# Shaping a minibinder for a VanZ-like protein

Our target is a VanZ-like domain-containing protein from Pseudoalteromonas.

Target sequence: MSPKLFPNIDKVAHFGVFFVLAFISHHAFKVKVWTHIVLLSLYGAGIEWMQHTLPYRQASTADFLADLAGAVSYFVLFYIWASWRNRKHG

Starting binder sequence: SLREEKEYTLQYFNFQDPIQQLALLAEPMYYRKLARRIEKNSSSKAAKKMAKKLKKKAFKSLIKQFKKQLEIQKMEAEIVAAMEAAIAAEEQ

Modelled complex:
Amino acid sequence: MSPKLFPNIDKVAHFGVFFVLAFISHHAFKVKVWTHIVLLSLYGAGIEWMQHTLPYRQASTADFLADLAGAVSYFVLFYIWASWRNRKHG
Amino acid sequence: SLREEKEYTLQYFNFQDPIQQLALLAEPMYYRKLARRIEKNSSSKAAKKMAKKLKKKAFKSLIKQFKKQLEIQKMEAEIVAAMEAAIAAEEQ
Repeated sequence: MSPKLFPNIDKVAHFGVFFVLAFISHHAFKVKVWTHIVLLSLYGAGIEWMQHTLPYRQASTADFLADLAGAVSYFVLFYIWASWRNRKHG
Repeated sequence: SLREEKEYTLQYFNFQDPIQQLALLAEPMYYRKLARRIEKNSSSKAAKKMAKKLKKKAFKSLIKQFKKQLEIQKMEAEIVAAMEAAIAAEEQ
């Protein structure tokens, strides 16, 4: 029986990690949301580009999209929650 | 087979990549967050000095974590090279 990882578990890891990175970045720096997303996207794309230069690794567009989805999802949920809170108090 | 083992190993490295990316940035960003909280809660000279010290610690932590990442990549490359040599020997 061959050992192998479940399909898409690496995509889940990419999504979850970038969701957490977006949370940490949002609380670590006073910058606009689009700045957070651009910088995290460049970081994720830079990592995929570096992996492309390694002979034993292949860059994956799906991994980059999972990174981006994770980061964007954090800010979407944050602003939905903030909007809901403002209505309640406003 | 050795080719299947290499494929599994590469998948494992790919799964580890986002975890290593988090490990690279989490500690430096934590120090940066503490600096931001101090600046938010106080404008005193002592608070500004502490926040600046924490920002320097965040940068030093980033360099330390980046060096760890390079060591990990070197080890992964050595493992893959060994597997490729073994596969080449088997296929002769």

Every structure and effect we discuss comes from computation, and none has been measured in an experiment.

## 1. K33A

We begin in the binder's first helix, where Lys33 rests against the target's His27 and Ala28. We shorten it to alanine.

This change is predicted to stabilize the complex, and the variant becomes the current lead. Alanine touches the same partners, so the contacts alone don't explain the gain. Perhaps a long, positively charged side chain is a burden this close to the target's Lys30.

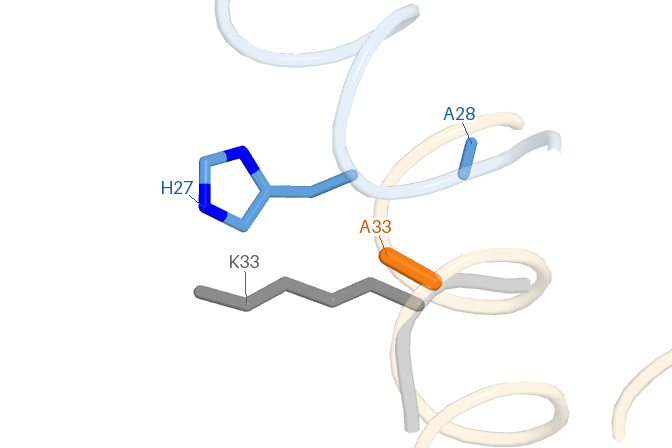
K33A, with the old side chain in gray, the new one in orange, and the target's His27 and Ala28 in blue. Only one of the repeated predictions is pictured each time, with dashes for its possible hydrogen bonds; the description keeps to bonds found in a majority of the models.

## 2. Q21I

The binder's Gln21 lies against Tyr43 and Ile47 of the target, and its backbone hydrogen-bonds to Tyr43. What happens with isoleucine here?

Predicted affinity falls, so we keep glutamine. Isoleucine touches Ile47 but loses Tyr43, and farther along, the binder's Met29 parts from the target's Phe29. A side chain that branches right beside the backbone may shift how the helix sits.

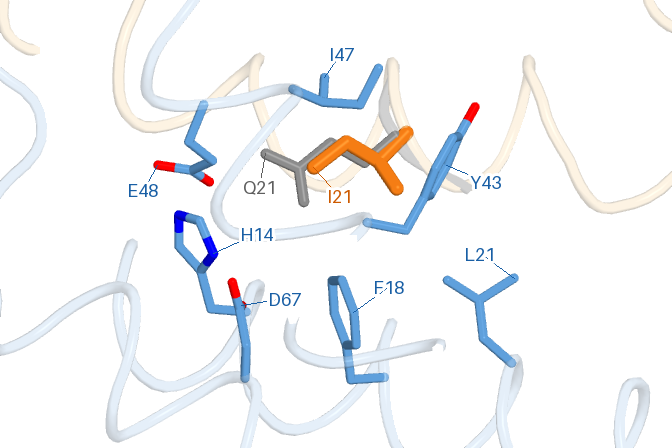
Q21I among target residues including His14, Tyr43 and Ile47.

## 3. A33I

Back at binder position 33, alanine touches the target's His27 and Ala28. We try the bulkier isoleucine.

Predicted affinity is essentially unchanged, and alanine stays. Isoleucine keeps the same partners. Elsewhere, binder Leu25 gains target Leu21 while binder Arg32 loses target Ala28. The site seems to have room for extra hydrophobic bulk without rewarding it.

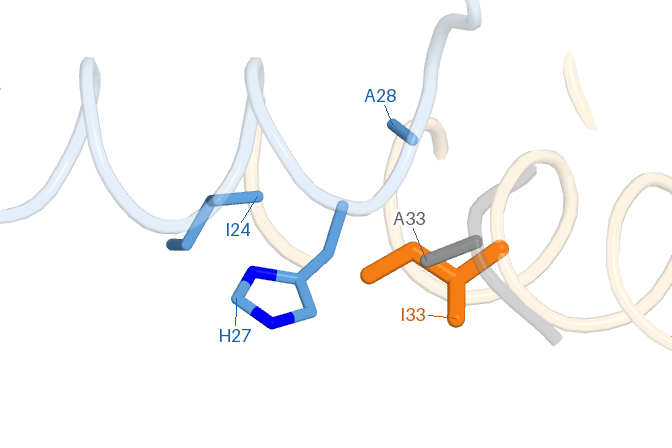
A33I beside the target's Ile24, His27 and Ala28.

## 4. Q11M/A33S

Now we pair two changes. The binder's Gln11, which contacts target Lys4, becomes methionine, and Ala33, against target His27 and Ala28, becomes serine.

Together they are expected to hurt, and we keep neither. Met11 only grazes the target's Pro3 and Phe6, while Ser33 retains alanine's partners. The cost could come from looser contact at position 11 or from serine's weaker preference for a helix, and we cannot separate the two.

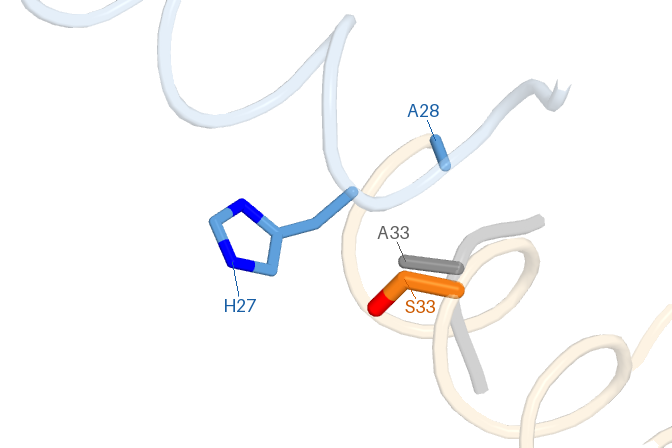
The A33S change with the target's His27 and Ala28.

## 5. M29S

In the current lead, Met29 stretches across the target's Leu21, Ile24, Ser25 and Phe29. We replace it with serine.

This variant is predicted to destabilize the complex, so methionine remains. Serine scarcely reaches Ile24, and new contacts elsewhere on the helix do not make up the difference. The likely lesson is that this mostly hydrophobic patch needs a long nonpolar side chain to cover it.

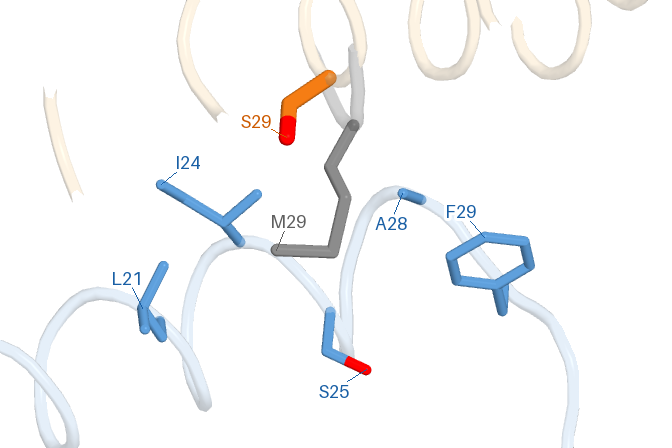
M29S facing the target's Leu21, Ile24, Ser25, Ala28 and Phe29.

## 6. R32L

A turn along the helix, the binder's Arg32 leans on the target's Ala28 and Phe29. Both are nonpolar, as is its replacement, leucine.

Predicted affinity is lower, and the change is dropped. Leucine holds only Phe29. Nearby, binder Met29 loses Phe29 and binder Ala33 loses target His27, although contacts form toward the helix's other end. Leucine's shorter, branched shape may disturb the way its neighbors settle around the aromatic ring.

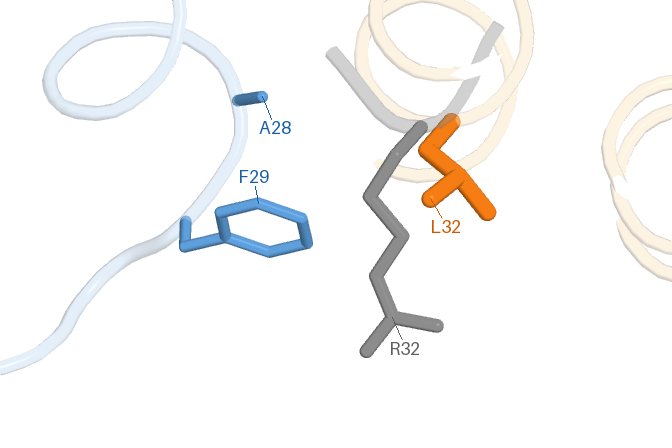
R32L next to the target's Ala28 and Phe29.

## 7. L25F

The binder's Leu25 sits against the target's Tyr43. Suppose we put phenylalanine there, bringing one aromatic ring up to another.

The swap is expected to hurt, so we stay with leucine. Phe25 still touches Tyr43, and the binder even adds contacts elsewhere, with the target's Leu5 and Ala28. None of that explains the result, though a rigid ring may simply fit less comfortably here.

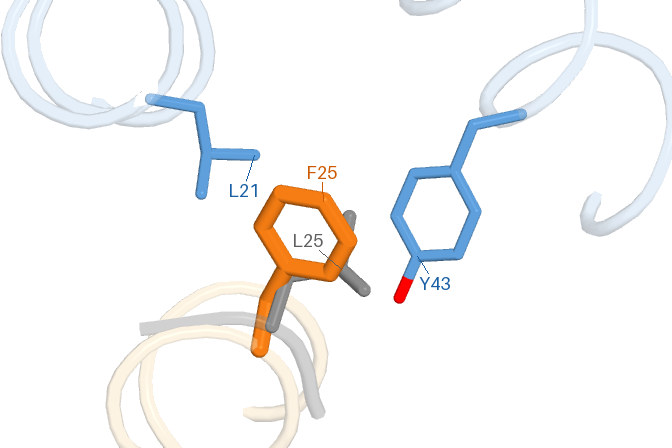
L25F with the target's Leu21 and Tyr43.

## 8. L22Y/L25F

Here the binder's Leu22, nestled against the target's Val17, Val20 and Leu21, becomes tyrosine. Leu25, beside target Tyr43, again becomes phenylalanine.

Predicted affinity falls sharply, and the current lead stands. The binder cannot be placed reliably on the target, so we have no new contacts to read. Because L25F alone costs less, Tyr22 probably adds to the damage, by itself or together with Phe25. A large ring with a polar tip may be hard to accommodate on this aliphatic surface.

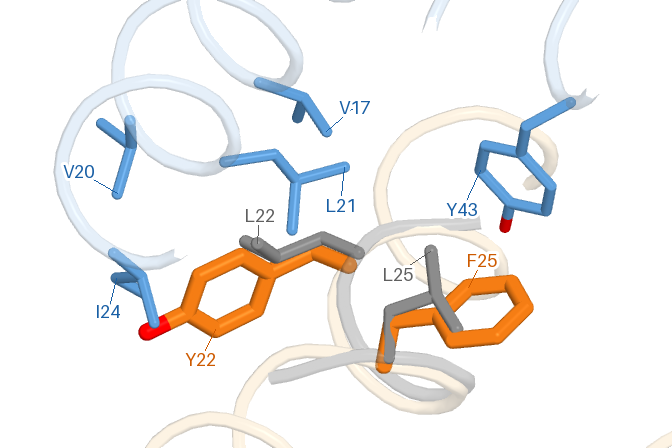
L22Y/L25F with the target's Val17, Val20, Leu21, Ile24 and Tyr43.

## 9. Q21G

We return to the binder's Gln21, with its contacts to target Tyr43 and Ile47, and remove the side chain altogether.

Predicted affinity holds about level, and glutamine stays in the current lead. Glycine gives up the side-chain packing but preserves the backbone hydrogen bond to Tyr43. Compare that with isoleucine: it suggests that an ill-fitting side chain costs more here than an absent one.

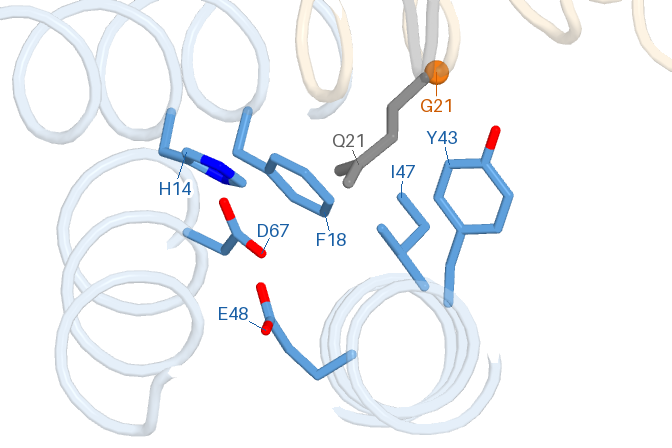
Q21G amid target residues including Phe18, Tyr43 and Ile47.

## 10. L24V/R32M

The binder's Leu24, which touches target Tyr43, shrinks to valine. At the same time Arg32, against target Ala28 and Phe29, becomes methionine.

Predicted affinity rises, and both changes join K33A in the current lead. Val24 makes only glancing contact with Tyr43, and Met32 rests on Phe29. Unlike leucine at position 32, methionine leaves the binder's Met29 in touch with that ring, so its flexible, unbranched chain may suit the site. But neither change is tested alone, and the credit belongs to the pair.

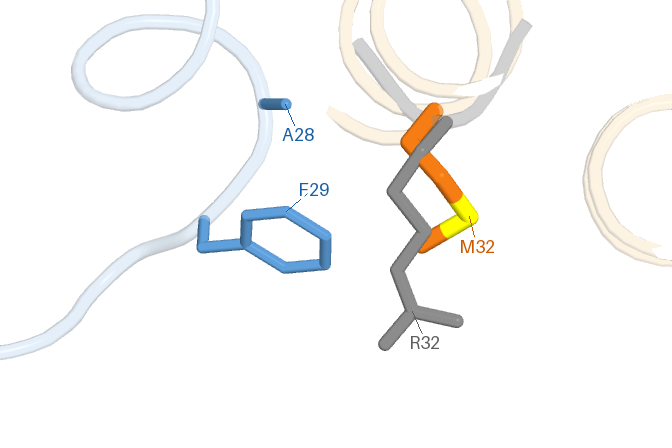
The R32M change alongside the target's Ala28 and Phe29.

## 11. D17Q

Let's move to a polar region. The binder's Asp17 hydrogen-bonds to the target's Gln51 and forms a salt bridge with its Arg57. Glutamine makes this side chain longer and neutral.

The change is expected neither to help nor to hurt, and we retain aspartate. Gln17 gives up those interactions and hydrogen-bonds to the target's His14 instead. The new bond may roughly compensate for what is lost.

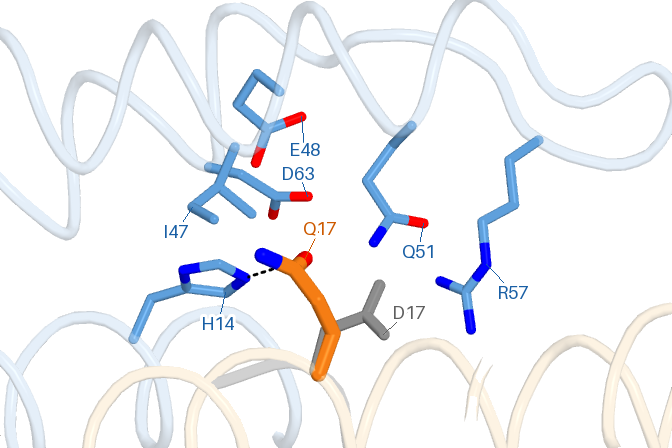
D17Q among target residues including His14, Gln51 and Arg57.

## 12. E76W

On the binder's second helix, Glu76 also forms a salt bridge with the target's Arg57. We exchange it for tryptophan.

Predicted affinity hardly moves, so the current lead is unchanged. The indole merely brushes the target's Tyr56 and Arg57. With so little replacing it, the salt bridge appears to contribute little, as is common when water competes for a charged pair.

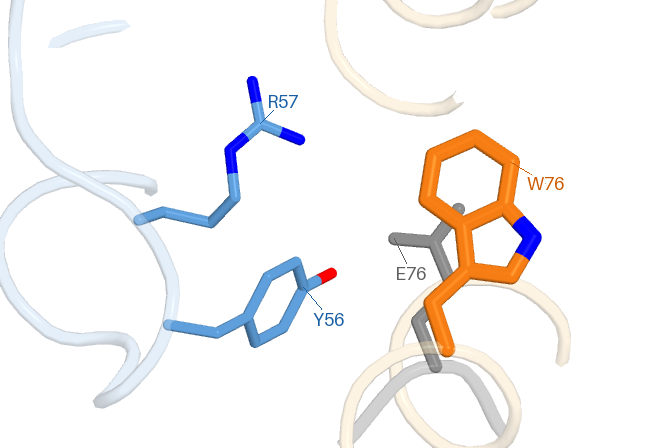
E76W near the target's Tyr56 and Arg57.

## 13. Q69Y

Also on the second helix, the binder's Gln69 has no consistent contact with the target. We make it tyrosine.

This variant is predicted to stabilize the complex, and we carry it forward as the current lead. Tyr69 lies against the target's Ile47 and hydrogen-bonds to its Gln51. Meanwhile, target Arg57 trades its salt bridge with binder Asp17 for a hydrogen bond with binder Asn14. Tyrosine probably suits this spot because it offers a ring to a hydrophobic residue and a hydroxyl to the polar one a turn away.

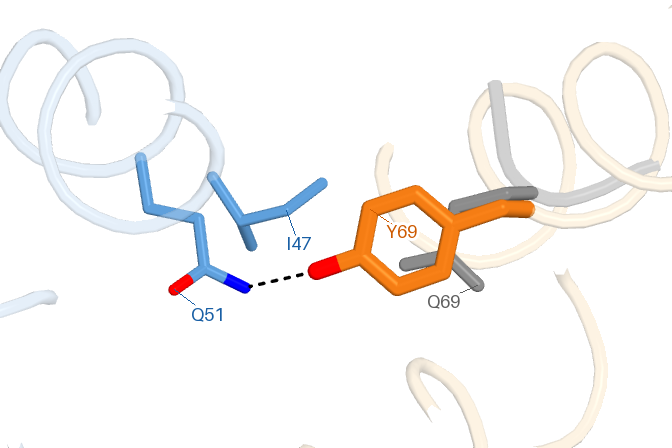
Q69Y with the target's Ile47 and Gln51.

## 14. V80M

The binder's Val80 touches Tyr56 in a loop of the target. Does the longer methionine make a difference?

Predicted affinity stays about the same, and we keep valine. Met80 meets the same tyrosine, while binder Met29 picks up target Ala28. Valine apparently already supplies whatever useful packing this position offers.

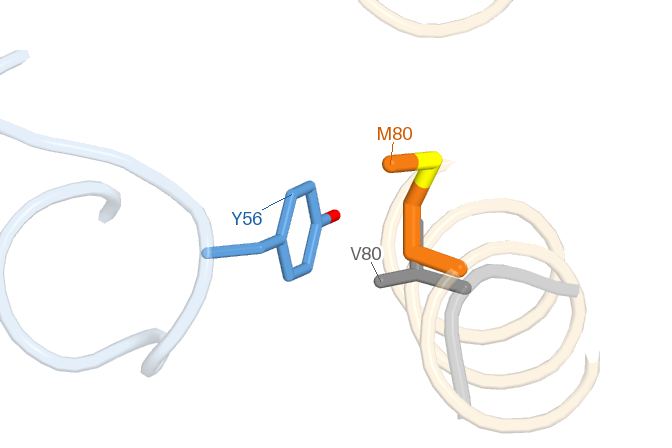
V80M beside the target's Tyr56.

## 15. Q21P/V80A

This variant alters both binder helices. Gln21, against target Tyr43 and Ile47, becomes proline, and Val80, against target Tyr56, becomes alanine.

The pair is predicted to destabilize the complex severely, and we set it aside. Both new residues keep their predecessors' partners. However, binder Val24 loses Tyr43, and binder Asp17 exchanges its bond to target Gln51 for a salt bridge with Arg57. Proline lacks the backbone amide hydrogen that a helix uses, so distortion is a plausible cause, though the smaller Ala80 may share the blame.

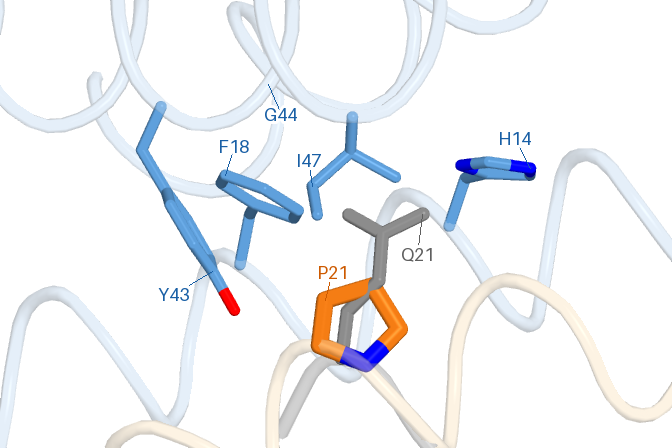
The Q21P change among target residues including Tyr43, Gly44 and Ile47.

## 16. P18Y/Q21I

The binder has an existing helical proline, Pro18, seated against the target's Ala13, His14 and Val17. We change it to tyrosine, and turn Gln21, beside target Tyr43 and Ile47, into isoleucine.

Predicted affinity is far lower, so neither change survives. Tyr18 contacts the target's Asp10, Ala13 and His14, hydrogen-bonding to the histidine, but loses Val17. Ile21 keeps glutamine's contacts this time. Binder Phe15, however, comes away from target Ile9 and Ala13, and binder Leu25 from target Leu21. The big ring may wedge the helices apart, but remember that Q21I is already unfavorable alone in an earlier lead.

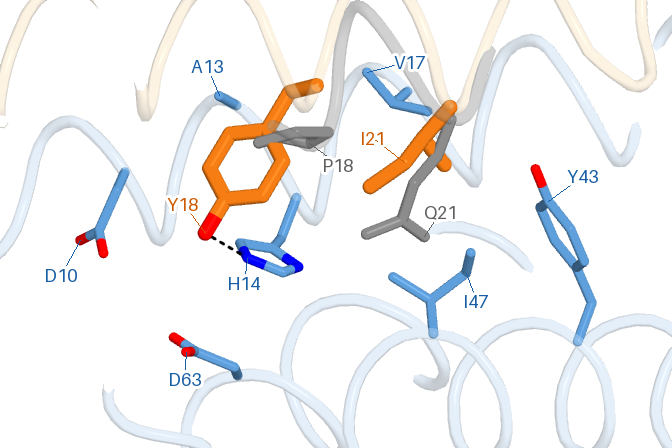
P18Y/Q21I with target residues including Ala13, His14, Val17, Tyr43 and Ile47.

## 17. L10I/Q73E

The binder's Leu10, which touches target Tyr56, becomes isoleucine. Its Gln73, hydrogen-bonded to target Arg57, becomes glutamate.

We see no clear shift in predicted affinity, and the current lead stays. Ile10 still meets Tyr56, while Glu73 and the binder's Asp17 both form salt bridges with Arg57. The added attraction may be offset by the cost of stripping water from the charges.

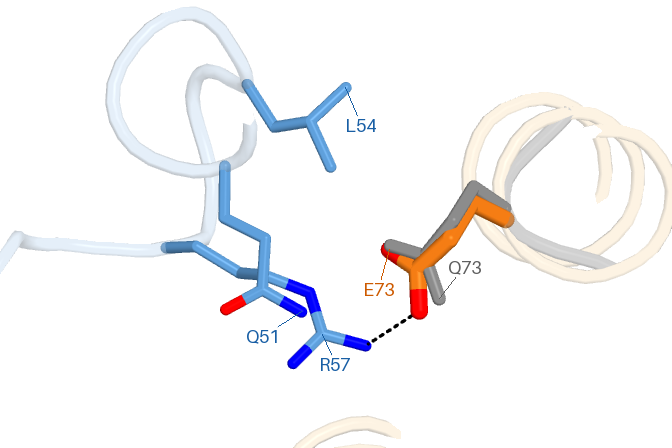
The Q73E change near the target's Gln51, Leu54 and Arg57.

## 18. A33E/A77E

Two binder alanines become glutamate: Ala33, which now touches target Ala28, and Ala77, which touches target Tyr56.

The predicted effect is about neutral, and both alanines remain. Glu33 reaches the target's His27 as well as Ala28, and Glu77 keeps Tyr56. But binder Leu10 loses Tyr56, and binder Arg36 loses its hydrogen bond to the backbone of target His26. The gains and losses may cancel.

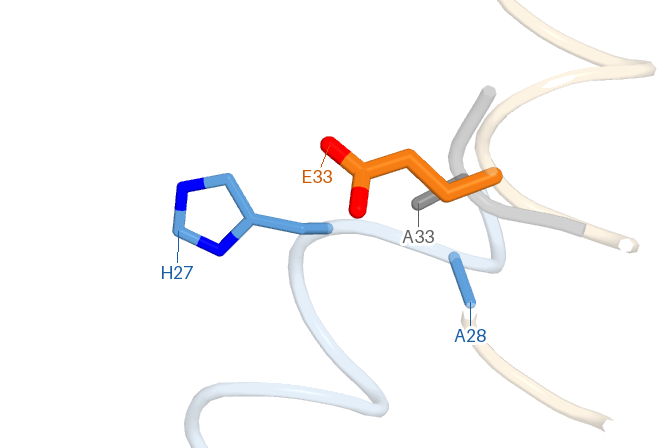
The A33E change beside the target's His27 and Ala28.

## What this target wants from a binder

Our best design is variant 13, which carries L24V/R32M/K33A/Q69Y. Its predicted affinity is much higher than that of the starting binder, and its interface is modelled with confidence.

Final binder sequence: SLREEKEYTLQYFNFQDPIQQLAVLAEPMYYMALARRIEKNSSSKAAKKMAKKLKKKAFKSLIKQFKKYLEIQKMEAEIVAAMEAAIAAEEQ

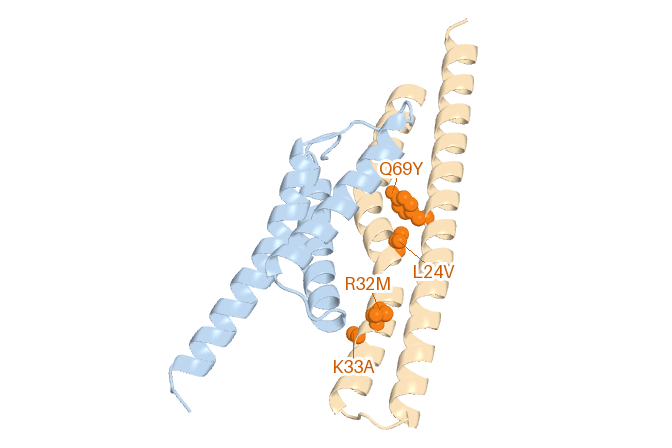
The whole final complex, with the target in pale blue, the binder in pale orange, and side chains that differ from the start as orange spheres.

So what do we take home? The predictions favor a closely fitted hydrophobic stripe along the binder's first helix. Phe15 covers the target's Ile9 and Ala13, and compact Pro18 sits by target His14 and Val17. Leucines at 22 and 25 meet target Leu21, and the long Met29 spans target Ile24, Ser25 and Phe29. Binder Val24 and Met32 are favored as a pair, and alanine is enough at position 33. Beyond it, binder Arg36 hydrogen-bonds to the target's backbone, though neither it nor Phe15 is varied here.

On the second helix, the predictions favor tyrosine at 69, where it reaches the target's Ile47 and Gln51. Around the target's Tyr56 and Arg57 they are more permissive: variants that add bulk or rearrange salt bridges there come out about even.

They disfavor lysine at binder position 33, leucine at 32, serine at 29, phenylalanine at 25 and isoleucine at 21. The steepest predicted losses come from paired changes that put tyrosine at 18 or 22, or proline at 21. In the models, then, this target prefers a binder that preserves the shape of the first helix's central stretch and adds contact from the helix next door.